# Changes to a nanobody designed against a Paenibacillus phage tail assembly chaperone

The target is a phage tail assembly chaperone from Paenibacillus.

Target sequence: MTKKLTVAELLKMKDSLVNRKETTKNLYVESLASEITIKELPASIIEEATGMEERSDEYALLYGVSEPNLRDASLLAAYECNEPTDIVVKLFKVGEIKAIAGELMKLSGYGIDAVKVVDKQIKN

Starting nanobody, numbered sequentially rather than by an antibody scheme: EVQLVESGGGLVQAGGSLGLSCSASGLTYSNVLMGWYRQAPGKQREFVARILYRGSTKYADTVKGRFTISRDNAKNTVYLQMNSLKPEDTAVYYCSSKSLASGVYWGQGTLVTVSS

Predicted structure:
């Protein structure tokens, strides 16, 4: 049974909502036999990524993968990256990049089901 | 499945105006870029305008100052207001949408004919 949110309930929740930590999620990447951690992306990064003509998903991963740090200078040097998104293409398969970007969108609250219209129940 | 439905195409005299709209349904993600492209007979499809979810716009140089893109996010609808139309604006106009992880989707197109 779903309940309707009240002002009284929000007052009780204040400390947990104001102090909640950045949302993260661990993902297992099969080709690397390893876990990575992704984090919630701010709207500005999502819009910048979406507006790029190429490498939109790769740009999102560059900022959205929090562990490992894909912006590490020694990593970029070792993989001979000419631009920052090169590391994403060199580490992940095309399908993995798309899948991780989808998890970033859901984690950031952009899944279409994040908010649903509640239909009134029809009585017989 | 994502569906994009254009409307508003037709015949208009040079110097006139026409408004196009495009409704999106079946989106996987709410944060979508929406845009317009066009293809004249015998030519390659070309960029016209696009608008980000939060309203940032970009236009092809050939339409700047004459065309205005806008959107209504509550309706998942994008609009293209075309003013000061020229015969070279004659084309099939295609609506597009893009989000991260989801790729690009295209509408079926709506024909705009500008007569001299």
């Amino acid at each position: 049974m779903t309940k309707k949110l009240t002002v009284a309930e929000l007052l009780k929740m204040k400390d947990s909502l104001v102090n909640r930590k950045e949302t993260t999620k661990n993902l297992y990447v099969e080709s690397l036999a390893s876990e990575i951690t992704i984090k919630e992306l701010p709207a500005s990064i999502i819009e910048e990524a979406t507006g790029m003509e190429e490498r939109s998903d790769e740009y999102a991963l560059l900022y959205g993968v929090s562990e490992p740090n894909l912006r590490d200078a020694s990593l970029l040097a070792a993989y001979e990256c000419n631009e920052p998104t090169d590391i994403v293409v060199k580490l992940f398969k095309v399908g993995e990049i798309k899948a991780i970007a989808g998890e970033l969108m859901k984690l950031s609250g952009y899944g279409i089901d994040a908010v649903k219209v509640v239909d009134k129940q029809i009585k017989n | 499945e994502v569906q994009l439905v254009e409307s508003g195409g037709g015949l208009v005299q040079a110097g006139g105006s026409l408004g196009l709209s495009c409704s999106a349904s079946g989106l996987t993600y709410s944060n979508v870029l929406m845009g317009w492209y066009r293809q004249a007979p015998g030519k390659q499809r070309e960029f016209v305008a696009r608008i980000l979810y939060r309203g940032s716009t970009k236009y092809a140089d050939t339409v700047k100052g004459r065309f205005t893109i806008s959107r209504d996010n509550a309706k998942n609808t994008v609009y293209l207001q075309m003013n000061s139309l020229k015969p070279e604006d004659t084309a099939v106009y295609y609506c597009s949408s893009k989000s991260l992880a989801s790729g690009v989707y295209w509408g079926q197109g709506t024909l705009v004919t500008v007569s001299s």

However plausible they look, the structures and binding effects described here are computed, not measured.

## Y29D and R54K

The starting nanobody is the first reference. Its Y29, in CDR1, rests against target M105. Its R54, in CDR2, lies along target A43 and E47 and makes a backbone hydrogen bond to E47.

With both replaced, the mutant comes out far behind in the prediction and has no reliable binding pose. Placing a charged aspartate beside a nonpolar methionine may be costly, but the effects of the two changes cannot be separated.

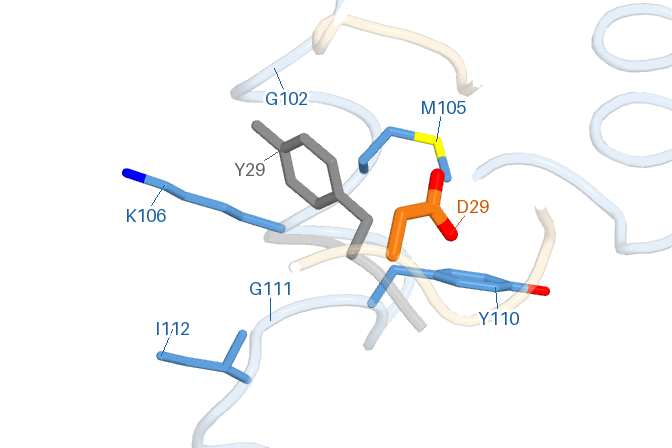
Y29D near target M105 and Y110, with the old side chain gray, the new one orange and target residues blue. Each close-up shows one of several predicted models, with close polar atoms joined by dashes; the text follows the consensus of the predictions, so the two can differ.

## Y29N and R54K

Binder Y29, the partner of target M105, now becomes a neutral asparagine, while lysine again replaces R54 beside target A43 and E47.

This mutant is also expected to be a much weaker binder, and its placement is uncertain. Negative charge at position 29 therefore cannot be the whole explanation. Losing the tyrosine, the arginine or both may be responsible.

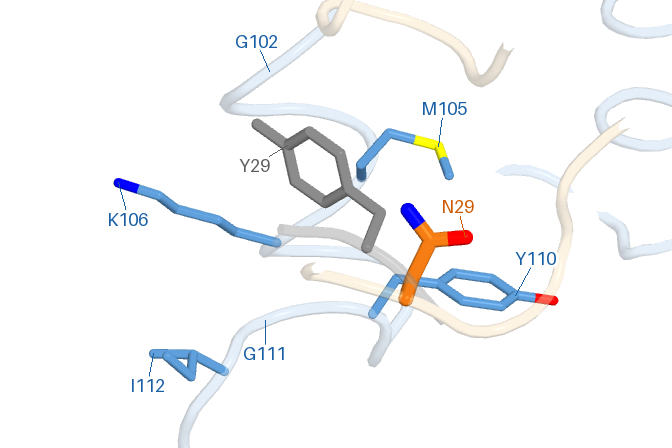
Y29N, with target G102, M105, K106 and Y110.

## R54T and K98R

Threonine shortens binder R54, next to target A43 and E47. Arginine replaces binder K98 in CDR3, which hydrogen bonds to target S56 and the backbone of T50 and M52.

The prediction puts the pair far behind. R98 keeps the same partners, while T54 touches and hydrogen bonds to E47 but no longer reaches A43. That lost reach could matter, as could a poorer fit of arginine's broad tip in the lysine site.

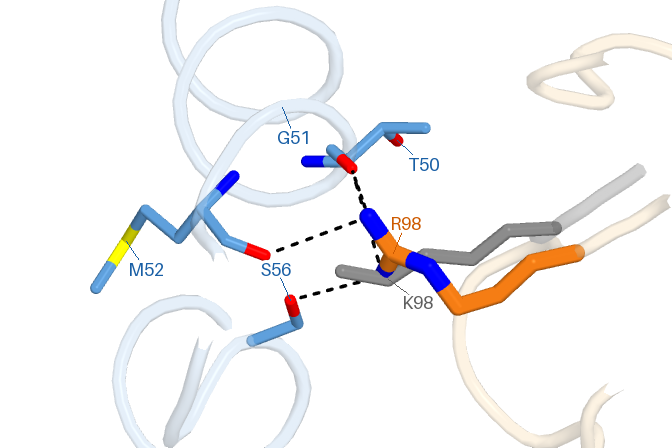
K98R among target T50, G51, M52 and S56.

## A101W

Binder A101, in CDR3, touches the target's own A101 and hydrogen bonds through its backbone to target D57. Here it becomes tryptophan.

A much weaker binder is expected, and no dependable pose emerges. The alanine sits against a target helix, which probably leaves no room for an indole ring.

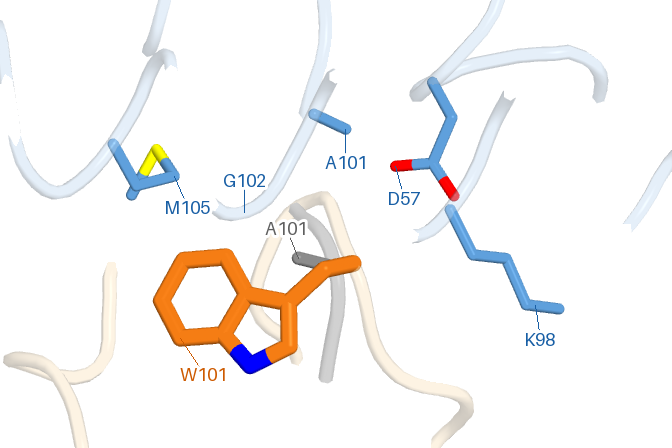
Binder A101W beside target D57, K98, A101 and M105.

## T28E

Glutamate replaces binder T28 in CDR1, whose backbone hydrogen bonds to that of target I112, a loop residue.

The mutant comes out ahead in the prediction and becomes the reference, so T28E is carried forward. The backbone bond survives, and the neighbors gain contacts: binder Y29 reaches target K106, while binder S30 rests on target Y110 and adds a hydrogen bond to its backbone. Glutamate gains no partner itself, so the benefit may come from better seating of CDR1.

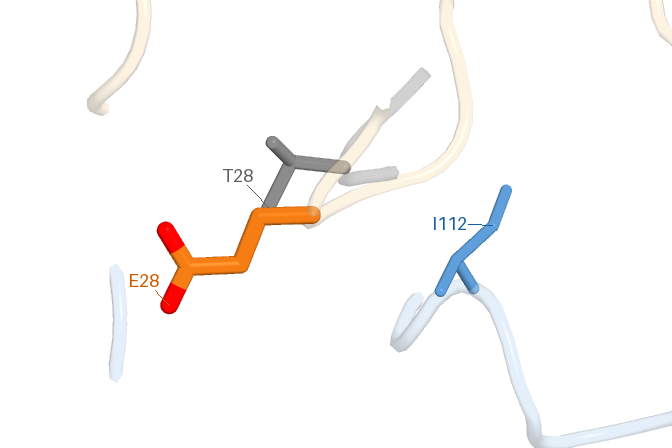
T28E next to target I112.

## L52R

Binder L52, in CDR2, leans on target E47 and is changed to arginine.

In the prediction, this comes out behind the reference. R52 still touches E47 but forms no salt bridge. A charge that is partly shielded from water without being paired may cost more than it returns.

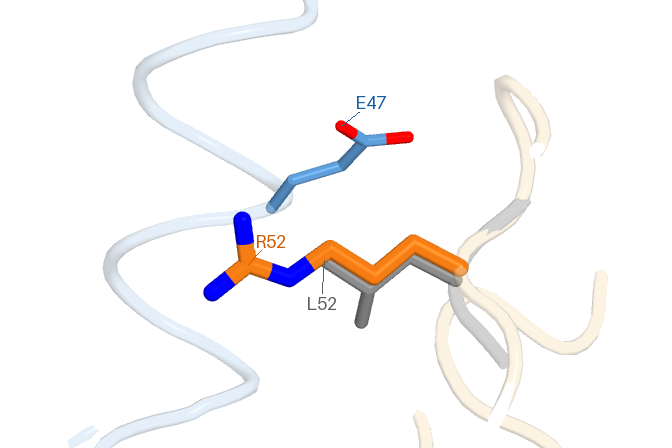
L52R beside target E47.

## Y29K and A101W

Lysine replaces binder Y29, which covers target G102, M105 and K106. Tryptophan replaces binder A101, next to target D57 and A101.

The mutant is expected to be a far weaker binder and cannot be placed reliably. A101W alone has the same effect on the starting nanobody, so this result says little about the lysine.

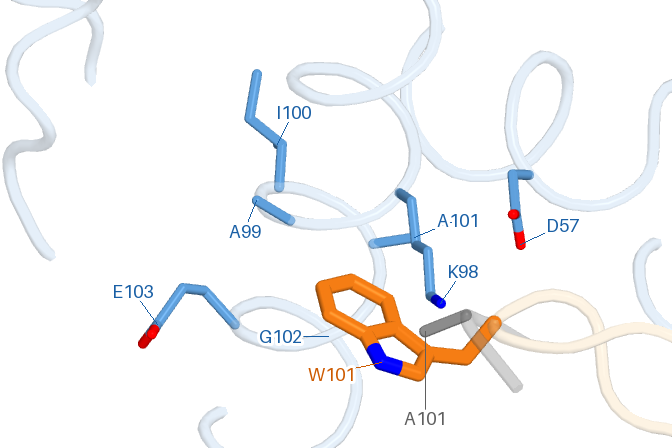
Binder A101W, with the mutant laid onto the earlier design's pose, near target D57, K98 and A101.

## L33A and Y53F

Binder L33, in CDR1, only grazes target T50 and G51 and is trimmed to alanine. Binder Y53, in CDR2, lies against target Y110 and loses its hydroxyl.

Together they come out far behind in the prediction. A33 just reaches T50, and F53 leaves Y110 for a faint contact with target E47. Binder Y29 and N31 pick up Y110, and L52 picks up G51. However, Y29 loses target G102 and K106, and binder L27 loses target I112. Either change may disturb how the loops sit on the target.

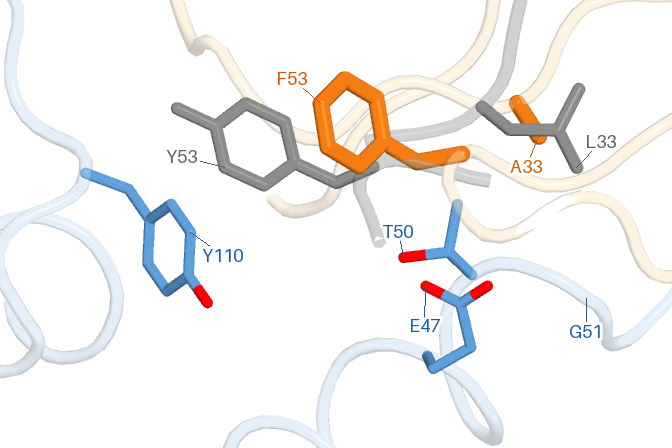
L33A and Y53F, with target E47, T50, G51 and Y110.

## A101F

Phenylalanine takes the place of binder A101, against target A101 and D57.

The expected result is a much weaker binder, with no trustworthy pose. Two aromatic side chains now behave alike here, which supports the inference that space is tight.

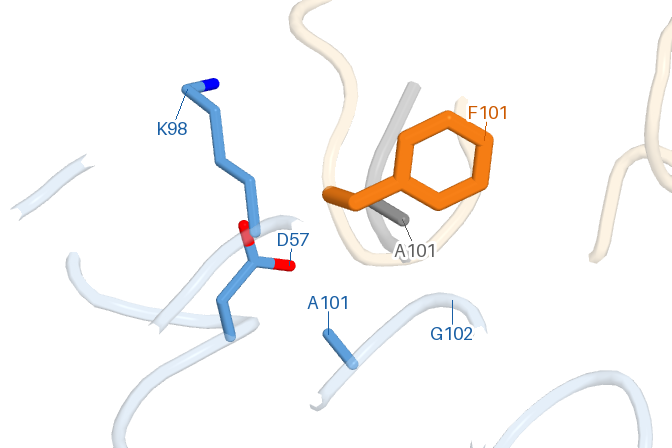
Binder A101F near target D57, K98, A101 and G102.

## L27Y

Binder L27, in CDR1, makes a nonpolar contact with target I112 and is changed to tyrosine.

This mutant comes out behind in the prediction. Y27 keeps the I112 contact, but binder S30 loses its packing and added hydrogen bond with target Y110. The larger ring may shift CDR1 enough to undo part of what came with T28E.

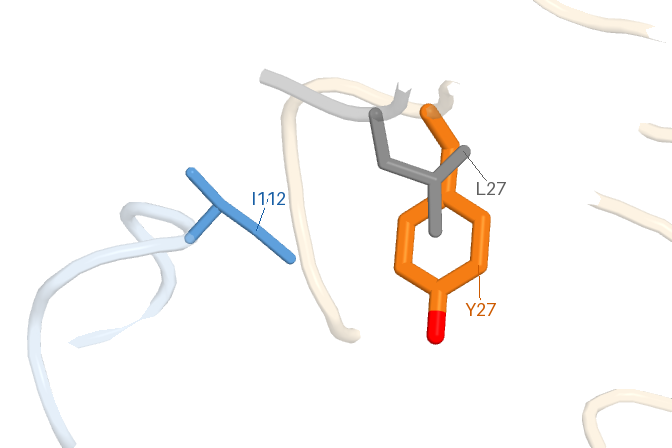
L27Y beside target I112.

## L52N and R54L

Both of these binder residues touch target E47. In the reference, R54 also makes a salt bridge and a backbone hydrogen bond with it and reaches target A43.

With asparagine at 52 and leucine at 54, a weaker binder is expected. Both still touch E47, and N52 hydrogen bonds to it, but the other interactions of R54 disappear. Binder S30 and L100 also lose packing against target Y110 and T50, respectively. The new hydrogen bond probably cannot repay these losses, though neither change is tested alone.

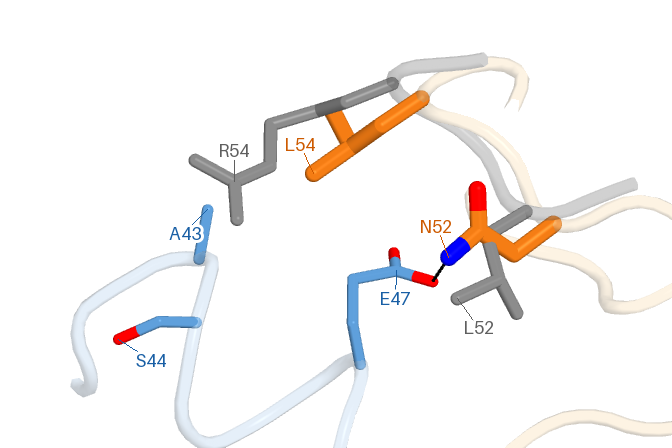
L52N and R54L, with target A43, S44 and E47.

## A101G and S102T

Glycine removes the methyl group of binder A101, beside target A101 and D57. Its CDR3 neighbor S102, which has no lasting target contact, becomes threonine.

The pair comes out ahead in the prediction, and both changes join T28E in the new reference. G101 keeps the backbone bond to D57, and T102 brushes target K98. Binder L100 gains target A60, V32 gains M105 and Y29 gains Y110, although binder S30 loses its added contacts with Y110. A smaller, more flexible residue at 101 may let CDR3 settle closer, consistent with the aromatic mutants, but threonine could also contribute.

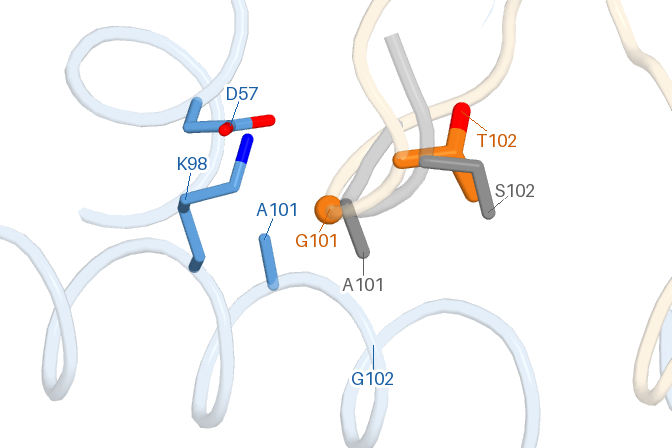
Binder A101G and S102T near target D57, K98, A101 and G102.

## L52F and S56P

In CDR2, phenylalanine replaces binder L52 against target E47. Proline replaces binder S56, which has no steady partner.

The mutant comes out about level in the prediction, so the reference stays. F52 touches target E47 and G51, and P56 skims E47. Binder S30 regains a hydrogen bond to target Y110, while binder Y53 loses its backbone bond to E47. These gains and losses may cancel.

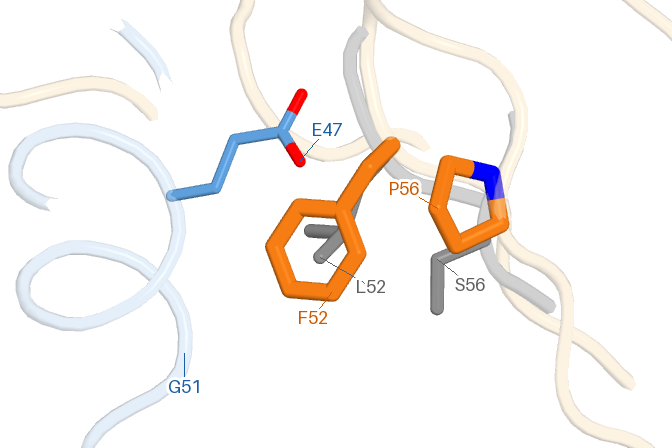
L52F and S56P, with target E47 and G51.

## Y29S

Binder Y29 now spans target G102, M105, K106 and Y110. Serine keeps a hydroxyl but removes the ring.

The mutant is expected to be a weaker binder. S29 hydrogen bonds to the Y110 backbone but gives up the tyrosine's packing. Binder L27 and E28 lose target I112, and V32 loses target I46, while binder N31 and L33 gain contacts. Tyrosine appears to hold CDR1 in place, and the new bond may compensate only partly.

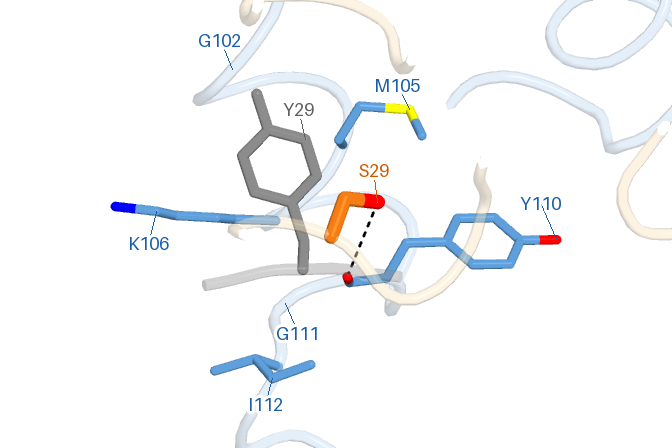
Y29S among target G102, M105, K106 and Y110.

## Y29F

Phenylalanine keeps the ring that binder Y29 lays across target G102, M105, K106 and Y110, removing only the hydroxyl.

The prediction places this mutant far behind. F29 has no persistent target contact. Binder N31 and L33 again gain contacts, but L27 leaves target I112, and the backbone bonds from binder E28 and S30 to the target loop are lost. A ring alone seems insufficient. The milder result with serine suggests a role for the hydroxyl, although the contacts of Y29 show no hydrogen bond to explain it.

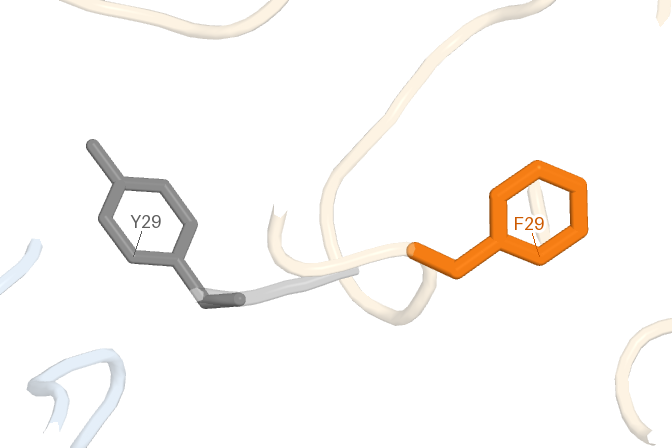
Y29F, with the old binder laid onto the new pose and no target residue close enough to draw.

## L52F and Y53D

Binder L52, against target E47, again becomes phenylalanine. Aspartate replaces binder Y53, which rests on target Y110 and makes a backbone hydrogen bond to E47.

Predicted binding is essentially unchanged, and neither change is kept. F52 adds target G51, and D53 hydrogen bonds to Y110 but brings its negative charge near E47. Binder L33 gains a contact, while L27 and V32 lose packing. The new interactions may offset the repulsion and the losses. At least alongside F52, position 53 need not be aromatic.

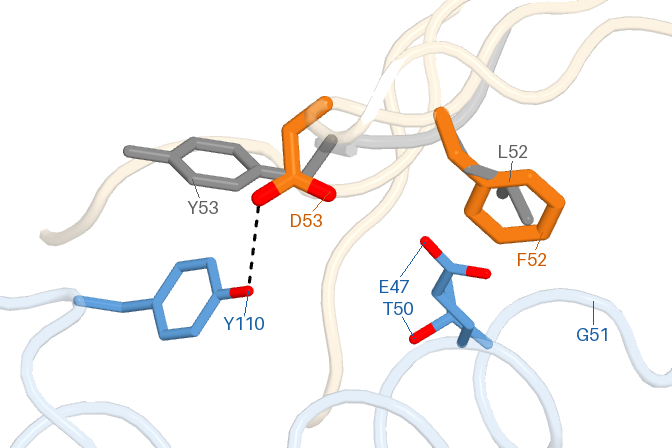
L52F and Y53D, with target E47, T50, G51 and Y110.

## S56P and V104T

Binder S56 in CDR2 becomes proline, and V104 in CDR3 becomes threonine. Neither original residue touches the target consistently.

The mutant roughly ties with the reference in the prediction and is not carried forward. Binder S30 regains its added contacts with target Y110, but neither new side chain engages the target, which probably explains why little changes.

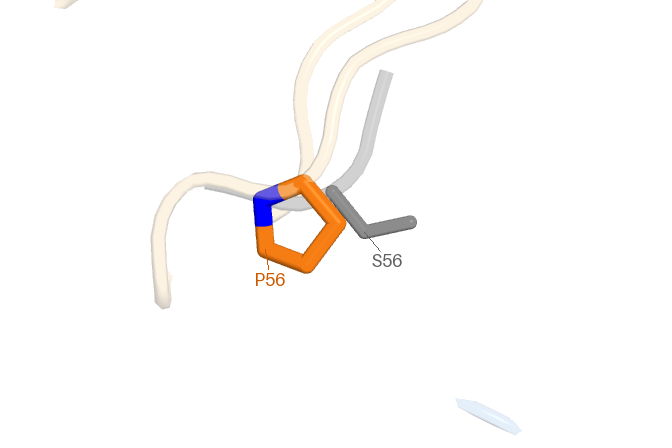
Binder S56P, with no target residue close enough to draw.

## The resulting design and what the target favors

The best design overall carries T28E, A101G and S102T. It has a confidently modelled interface and is expected to be a stronger binder than the starting nanobody.

Final sequence: EVQLVESGGGLVQAGGSLGLSCSASGLEYSNVLMGWYRQAPGKQREFVARILYRGSTKYADTVKGRFTISRDNAKNTVYLQMNSLKPEDTAVYYCSSKSLGTGVYWGQGTLVTVSS

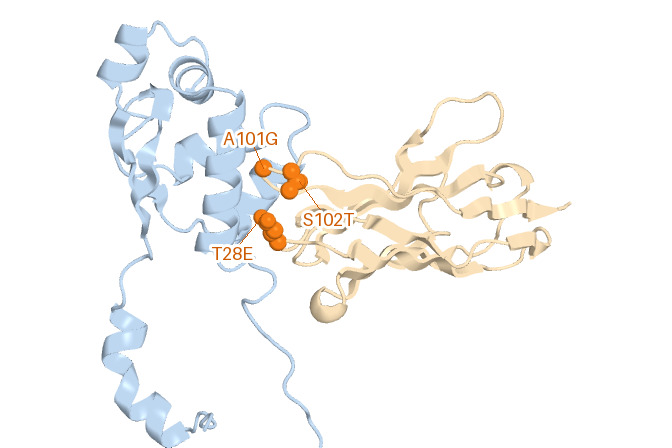
The whole final complex, with the target pale blue, the binder pale orange and the side chains that differ from the start as orange spheres.

In CDR1, the predictions favor backbone hydrogen bonds from binder positions 28 and 30 to target I112 and Y110. They prefer leucine to tyrosine at 27 and glutamate to threonine at 28. At 29 they favor tyrosine, lying across the target's M105 helix and Y110.

In CDR2, they favor a nonpolar residue at 52 and the long, positively charged R54, both against target E47. The evidence for R54 comes only from paired changes. Binder positions 56 and 104 appear tolerant.

In CDR3, the favored arrangement has binder K98 donating hydrogen bonds to target T50, M52 and S56. Binder L100 fills a largely nonpolar patch that includes target I46, A49, A60 and M105. Position 101 stays very small, with its backbone bonded to target D57, and fares best as glycine paired with T102.

The predictions argue against bulky rings at binder position 101, arginine at 52, the combination of L33A with Y53F, and replacing Y29, even with a residue as similar as phenylalanine.